Designing a minibinder for putative schwannomin-interacting protein 1-like

The site on this target, a putative schwannomin-interacting protein 1-like from Percomorphaceae, poses a mixed chemical problem. It is a long helical face rich in leucine, with arginines near both ends and a short loop alongside, so an 80-residue minibinder has to meet greasy, charged and polar surfaces at once. All structures and effects described here come from prediction, not measurement, and real binding may differ.

Target sequence: MHWEALSLRIAELEKQEEEKKEKRAKSASRSDPVIQRRHLERSDLQSFGVKELNALCSTLSQTIQDLSSDLVGRLQVRDQLRTEQDAMLLEVQDLTSL

Starting design: SALKKKIIAKGKGAVNEGPGLKELAKETGLEDIVSKTLKNNAKDFKTILEVVIELDDDDDEEDEKEAEELLKELEKIANS

The starting design lays two helices against the site. Each variant is made from, and compared with, the parent sequence, meaning the best design so far. Replacements are always in the binder and are spelled out in full, while three-letter names such as Leu60 denote target residues unless marked as the binder's.

1. Aspartate 44 to leucine and valine 51 to threonine alter the second helix, where the aspartate rests on Leu40 and Leu60 and the valine on Arg42 and Leu45. The predicted outcome is a loss of binding. The leucine adds contacts with Ile35 and Arg38, and the threonine trades Arg42 for Gln46. The extra packing may be offset by a polar group beside Leu45 and by lost contacts between neighboring binder residues and the target loop.

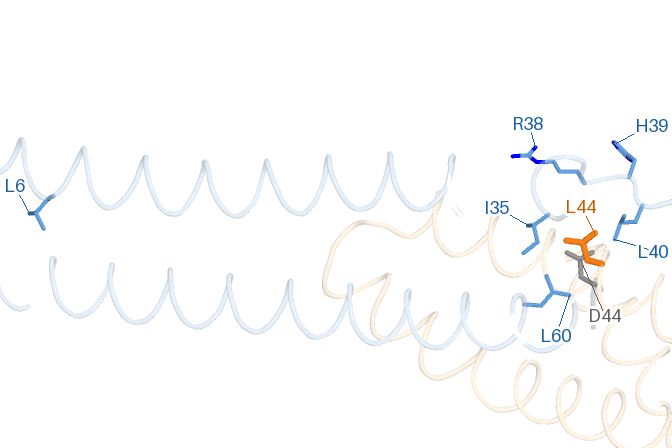
Aspartate 44 to leucine near Ile35, Arg38, Leu40 and Leu60, with the old side chain gray, the new one orange and target residues blue. Here and below, any dashes link polar atoms that lie close in one sampled model; the text counts only contacts that most of the models share.

2. Asparagine 40 to leucine replaces a residue with no steady contact, and aspartate 44 to asparagine removes the charge beside Leu40 and Leu60. Our model estimates that the pair boosts binding, and this variant becomes the parent sequence. The leucine lies against Arg38 and His39, while the asparagine hydrogen-bonds to the backbone of Arg38 and Leu40. An amide can donate hydrogen bonds as well as accept them, which probably suits this loop, though either replacement could be responsible.

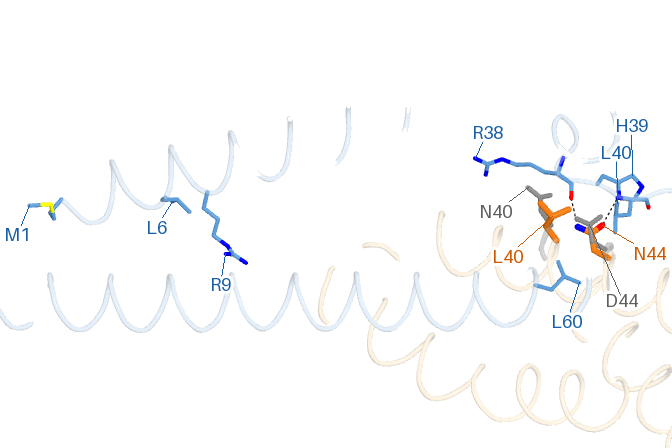
Aspartate 44 to asparagine and asparagine 40 to leucine, with Arg38, His39, Leu40 and Leu60.

3. Lysine 10 to isoleucine, asparagine 44 to aspartate and glutamate 50 to lysine change residues that bond, respectively, to Asn54 and Ser58, the loop backbone, and Arg42. Set against the parent sequence, the predicted affinity comes out far behind. The isoleucine keeps only Cys57, and the new lysine makes no steady contact. The aspartate pairs with Arg37 but loses the Arg38 backbone bond. Giving up polar links at three places likely outweighs one new salt bridge.

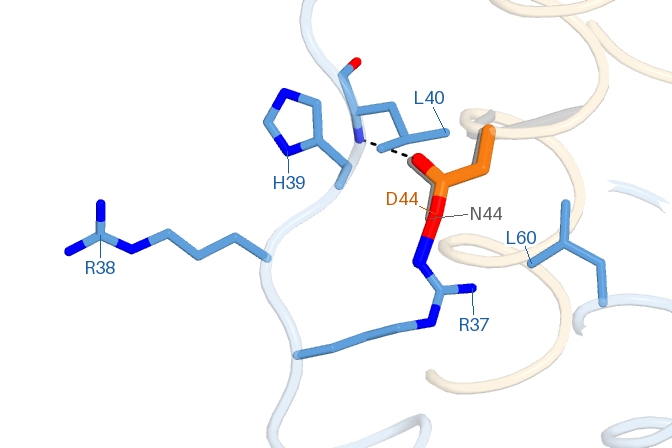
Asparagine 44 to aspartate near Arg37, Arg38 and Leu40, with the old binder laid onto the new pose.

4. Glutamate 17 to valine, phenylalanine 45 to isoleucine and isoleucine 48 to threonine come together. The glutamate touches Ile64, the phenylalanine Cys57 and Leu60, and the isoleucine Leu40, Leu53, Leu56 and Cys57. In the model, these replacements seem to diminish affinity sharply. The valine only grazes Ile64, position 45 keeps just Leu60, and the threonine just Leu56. Smaller side chains probably leave the hydrophobic center underfilled.

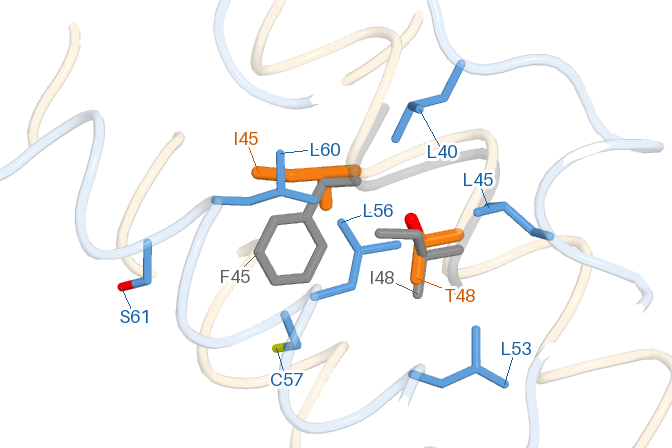
Isoleucine 48 to threonine and phenylalanine 45 to isoleucine, with Leu40, Leu53, Leu56, Cys57 and Leu60.

5. Threonine 28 to valine and leucine 30 to glutamate lie where the binder's helices join, the threonine against Leu71 and Leu75 and the leucine against Arg74. This variant is predicted to bind about as well as the parent sequence, which is kept. The valine touches Arg74 and Leu75, and the glutamate forms a salt bridge with Arg74. Such a bridge at the rim may do little more than repay the cost of displacing water.

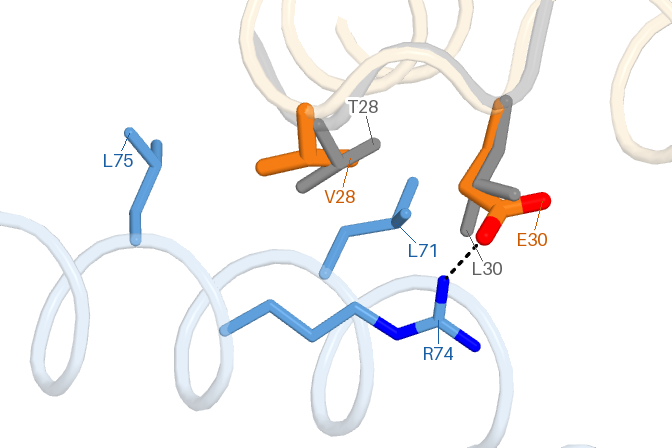
Threonine 28 to valine and leucine 30 to glutamate near Leu71, Arg74 and Leu75, with the old binder laid onto the new pose.

6. Lysine 10 to glutamate and leucine 24 to methionine affect the first helix, where the lysine bonds to Asn54 and Ser58 and the leucine touches Leu71 and Val72. The pair is computed to be neutral for binding and is not retained. The glutamate bonds to Ser61, the binder's Lys6 takes over Asn54, and the methionine also reaches Leu75. These neutral polar partners apparently accommodate either charge at position 10.

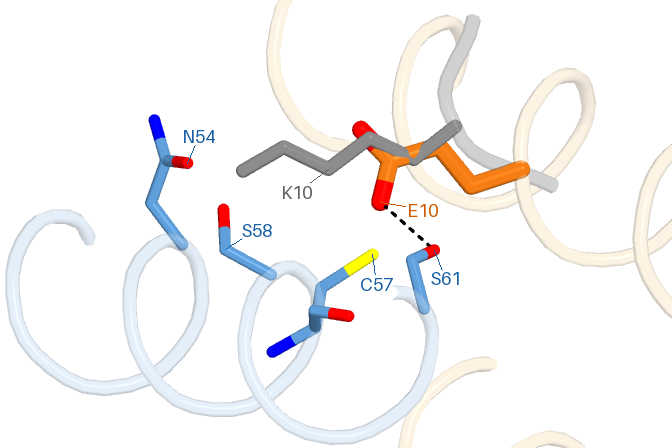
Lysine 10 to glutamate, with Asn54, Cys57, Ser58 and Ser61.

7. Leucine 3 to serine, threonine 37 to phenylalanine and threonine 47 to isoleucine span the site. The leucine touches Val50, Lys51 and Asn54, and the threonines touch Leu67 and Arg42, respectively. The expected outcome is a large loss of binding. The model cannot place this binder reliably, so contacts offer no explanation. A ring crowding Leu67 is one possibility.

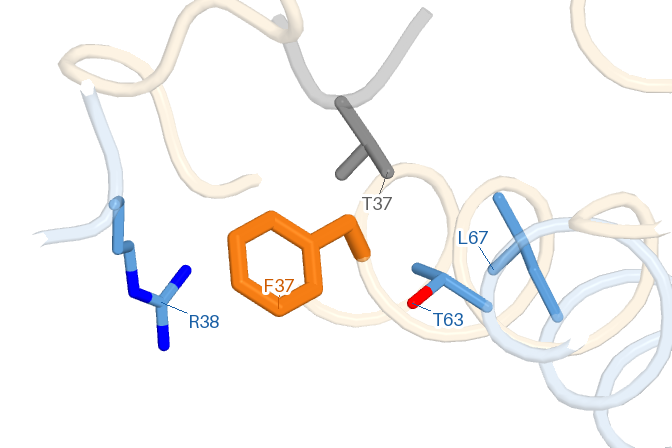
Threonine 37 to phenylalanine near Thr63 and Leu67, with the variant laid onto the earlier design's pose.

8. Threonine 28 to tyrosine and valine 34 to tyrosine put rings in place of small residues that both touch Leu71, along with Leu75 and Leu67, respectively. Our model estimates that this greatly diminishes binding. The first tyrosine bonds to the Arg74 backbone but leaves Leu75, and the second leaves Leu71. The binder's Leu21 also loses Ile64 and Leu67, suggesting that the added bulk pries the helices away.

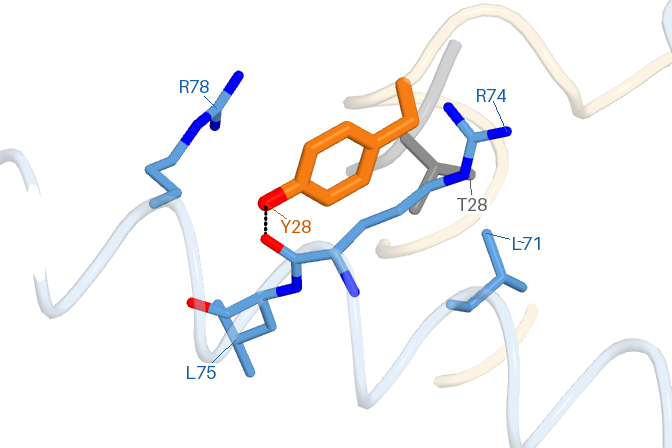
Threonine 28 to tyrosine near Leu71, Arg74 and Leu75, with the old binder laid onto the new pose.

9. Lysine 10 to glutamate, at Asn54 and Ser58, now accompanies isoleucine 48 to leucine, in the cluster of Leu40, Leu53, Leu56 and Cys57. Predicted affinity comes out even with the parent sequence, which stays. The glutamate again finds Ser61, and the leucine exchanges Leu40 for Leu45 while keeping the rest. A hydrophobe of equal size appears to fill the space adequately.

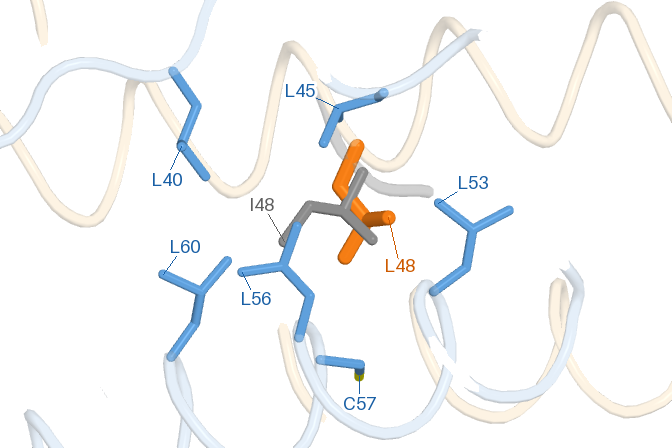
Isoleucine 48 to leucine, with Leu40, Leu45, Leu53, Leu56 and Cys57.

10. Glutamate 17 to proline, leucine 24 to tyrosine and asparagine 44 to tyrosine replace residues touching Ile64, Leu71 and Val72, and the loop backbone, respectively. The combination seems to cut modelled affinity severely. No dependable complex emerges, so the cause is uncertain. Proline can disrupt a helix, and either ring may be too large for its place.

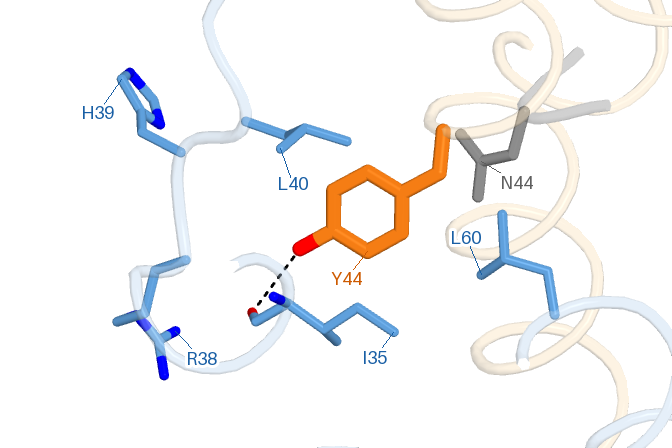
Asparagine 44 to tyrosine, with Ile35, Arg38, His39, Leu40 and Leu60.

11. Phenylalanine 45 to isoleucine removes the ring on Cys57 and Leu60, and glutamate 54 to arginine reverses a charge paired with Arg42. This variant is predicted to be a much weaker binder than the parent sequence. The isoleucine touches only Leu60, and the arginine finds no steady partner. Repulsion from Arg42 and the poor fit of a short, branched side chain could both contribute.

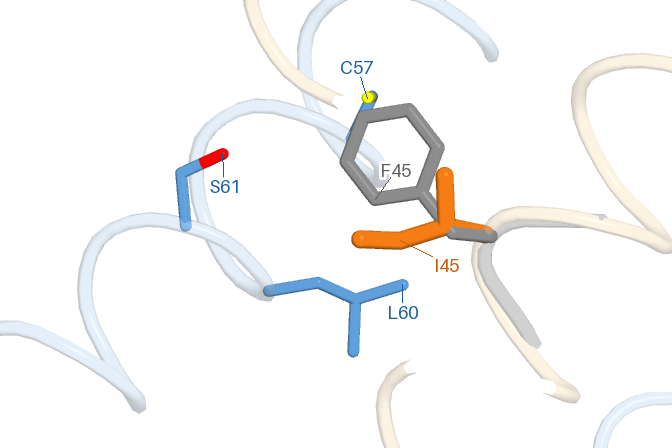
Phenylalanine 45 to isoleucine, with Cys57, Leu60 and Ser61.

12. Threonine 37 to isoleucine and lysine 43 to serine change residues resting on Leu67 and His39, respectively. The pair is expected to be neutral for binding and is left behind. The isoleucine still meets Leu67, and the serine hydrogen-bonds to His39. Keeping the same partners probably explains the similarity.

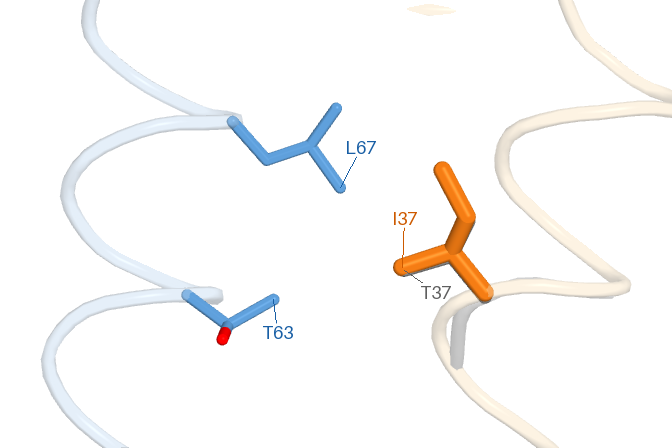
Threonine 37 to isoleucine, with Thr63 and Leu67.

13. Leucine 3 to asparagine, leucine 24 to methionine and lysine 43 to tyrosine are combined. The first leucine touches Val50, Lys51 and Asn54, the second Leu71 and Val72, and the lysine His39. The predicted outcome is a gain in binding, and all three enter the parent sequence. The asparagine bonds to Asn54, the methionine extends to Leu75, and the tyrosine lies on His39 while bonding to Glu41. The binder's Asn44 and Thr47 also gain bonds to the target backbone. Since the methionine brings no predicted gain in variant 6, the other two may matter more, but none is tested alone.

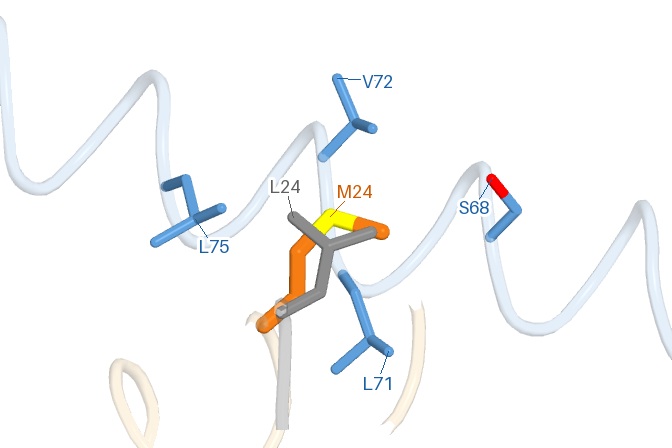
Leucine 24 to methionine, with Ser68, Leu71, Val72 and Leu75.

14. Glutamate 54 to aspartate shortens an acid paired with Arg42, and leucine 55 to tyrosine enlarges a residue on Val50. Our model estimates that binding hardly changes, so the parent sequence stands. The salt bridge survives, suggesting that charge matters more than length here. The tyrosine adds Gly49, Leu53 and a bond to the Phe48 backbone, without evident benefit.

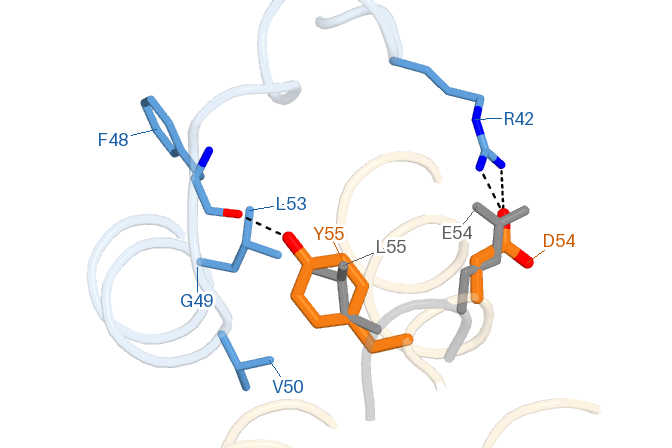
Leucine 55 to tyrosine and glutamate 54 to aspartate, with Arg42, Phe48, Gly49, Val50 and Leu53.

15. Isoleucine 7 to arginine, tyrosine 43 to tryptophan and leucine 55 to tyrosine are made together. The isoleucine sits against Leu53, Asn54 and Cys57, the tyrosine against His39 and Glu41, and the leucine against Val50. Computed affinity comes out well behind the parent sequence. The arginine holds no steady contact, and the binder's Asn3 loses Val50 and Asn54. The tryptophan trades Glu41 for the Leu40 backbone, and the new tyrosine again bonds to the Phe48 backbone. That tyrosine is tolerated in variant 14, so a charge in a hydrophobic position is the leading suspect, although the tryptophan may contribute.

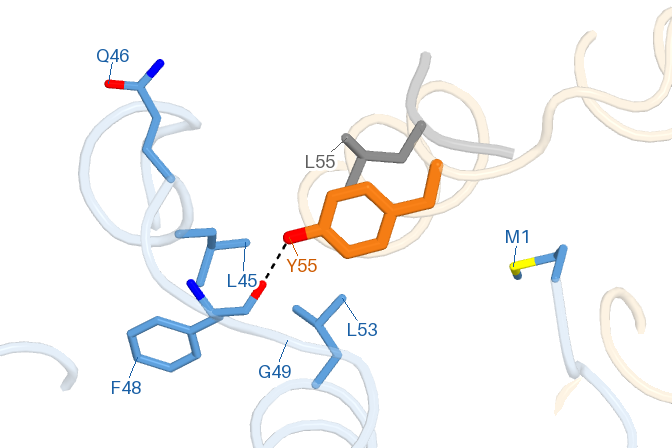
Leucine 55 to tyrosine near Phe48, Gly49 and Leu53, with the old binder laid onto the new pose.

16. Asparagine 3 to isoleucine and lysine 4 to glycine lie at the binder's N-terminal tip, where the asparagine meets Val50 and Asn54 and the lysine just brushes Val50. They seem to leave predicted affinity intact and are not carried forward. The isoleucine covers Val50, Lys51 and Asn54, and the glycine has no steady contact. Packing apparently can stand in for the hydrogen bond to Asn54.

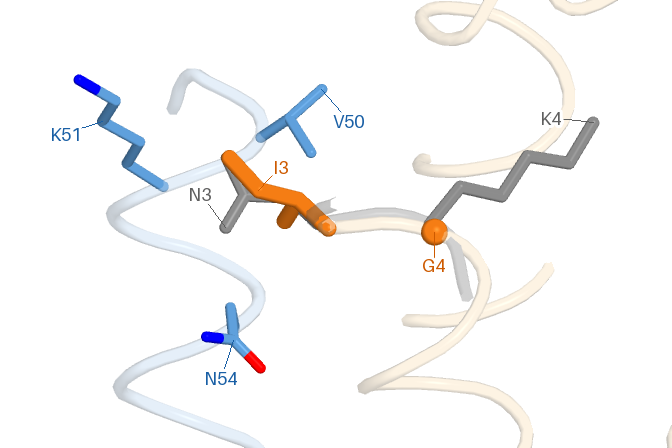
Asparagine 3 to isoleucine and lysine 4 to glycine, with Val50, Lys51 and Asn54.

17. Asparagine 3 to aspartate, leucine 38 to phenylalanine and phenylalanine 45 to methionine come together. The asparagine bonds to Asn54, the leucine skims Ile64 and Leu67, and the phenylalanine covers Cys57 and Leu60. In modelled binding this variant is much like the parent sequence, which remains. The aspartate keeps the Asn54 bond, and the new ring meets Ile64. The methionine touches only Leu60, as isoleucine does there, so losing Cys57 is unlikely by itself to explain variants 4 and 11.

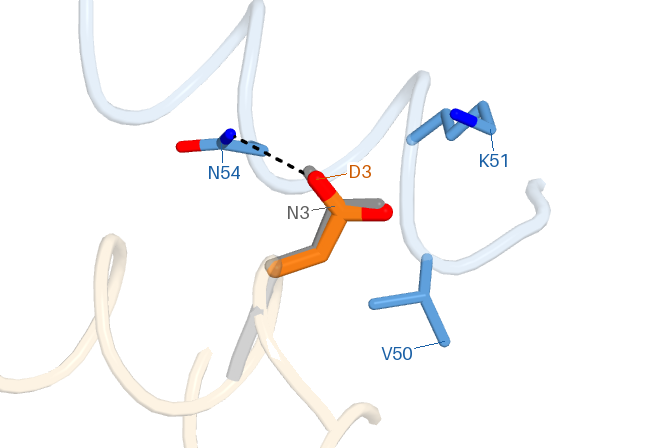
Asparagine 3 to aspartate, with Val50, Lys51 and Asn54.

18. Asparagine 41 to glutamine and asparagine 44 to glutamate lengthen two polar residues. The first bonds to the Leu60 backbone and touches Ile64, and the second bonds to the backbone of Ile35, Arg38 and Leu40. The pair is predicted to be unfavorable for binding and is dropped. The glutamine keeps its contacts, but the glutamate loses all three bonds and touches only Leu60. A longer, charged group that cannot donate hydrogen bonds probably fits the loop poorly.

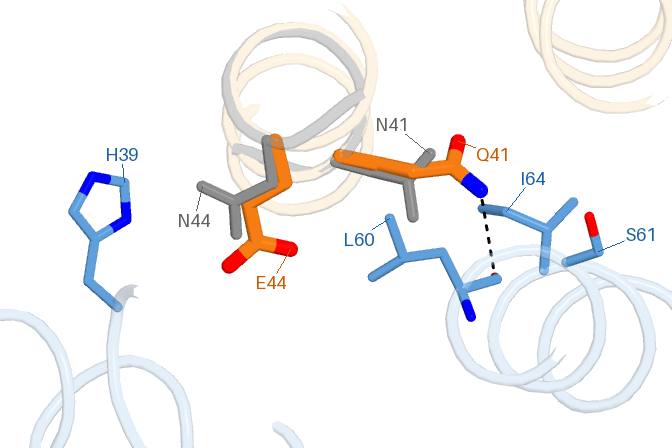
Asparagine 44 to glutamate and asparagine 41 to glutamine near His39, Leu60 and Ile64, with the old binder laid onto the new pose.

19. Leucine 38 to isoleucine alters a marginal contact with Ile64 and Leu67, and phenylalanine 45 to tryptophan enlarges the ring on Cys57 and Leu60. The expected outcome is no real change in binding, and the parent sequence is kept. The isoleucine has no steady partner, while the tryptophan keeps both contacts. There appears to be room for a larger ring but little reward for it.

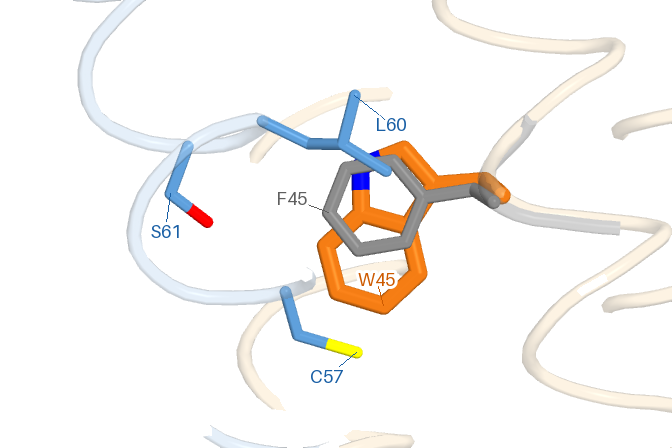
Phenylalanine 45 to tryptophan, with Cys57, Leu60 and Ser61.

The best design overall is variant 13, which is predicted to bind far better than the starting design and has a confidently modelled interface. Its binder residues Leu40 and Asn44 come from variant 2, joined by Asn3, Met24 and Tyr43.

Final design: SANKKKIIAKGKGAVNEGPGLKEMAKETGLEDIVSKTLKLNAYNFKTILEVVIELDDDDDEEDEKEAEELLKELEKIANS

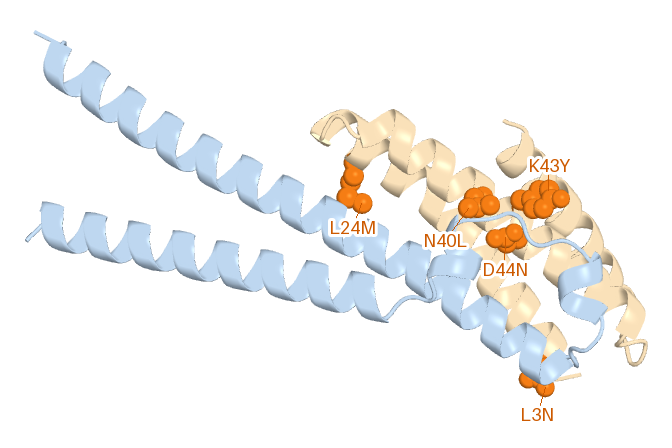
The whole final complex, with the target pale blue, the binder pale orange and side chains that differ from the start as orange spheres.

The predictions favor a continuous hydrophobic strip along the target helix, though every variant combines replacements, so the role of any one position is inferred. Around Leu53, Cys57 and Leu60, they favor isoleucine at binder position 7, isoleucine or leucine at 48, and an aromatic residue or methionine at 45. Toward Leu67, Leu71 and Leu75, they favor leucine at 21, methionine or leucine at 24, and compact side chains at 28, 34 and 37.

At the target loop, the predictions favor asparagine at binder position 44 to bond with the backbone, supported by leucine at 40 and tyrosine at 43. Acids at 50 and 54 suit Arg42, and position 10 appears to need a hydrogen-bonding side chain of either charge. Position 3 accepts asparagine, aspartate or isoleucine. The features to avoid, all found in variants with weaker predicted binding, are rings at 28, 34 or 37, positive charge at 7, 50 or 54, isoleucine at 45, threonine at 48, proline in the first helix, and an acid or bulky residue at 44.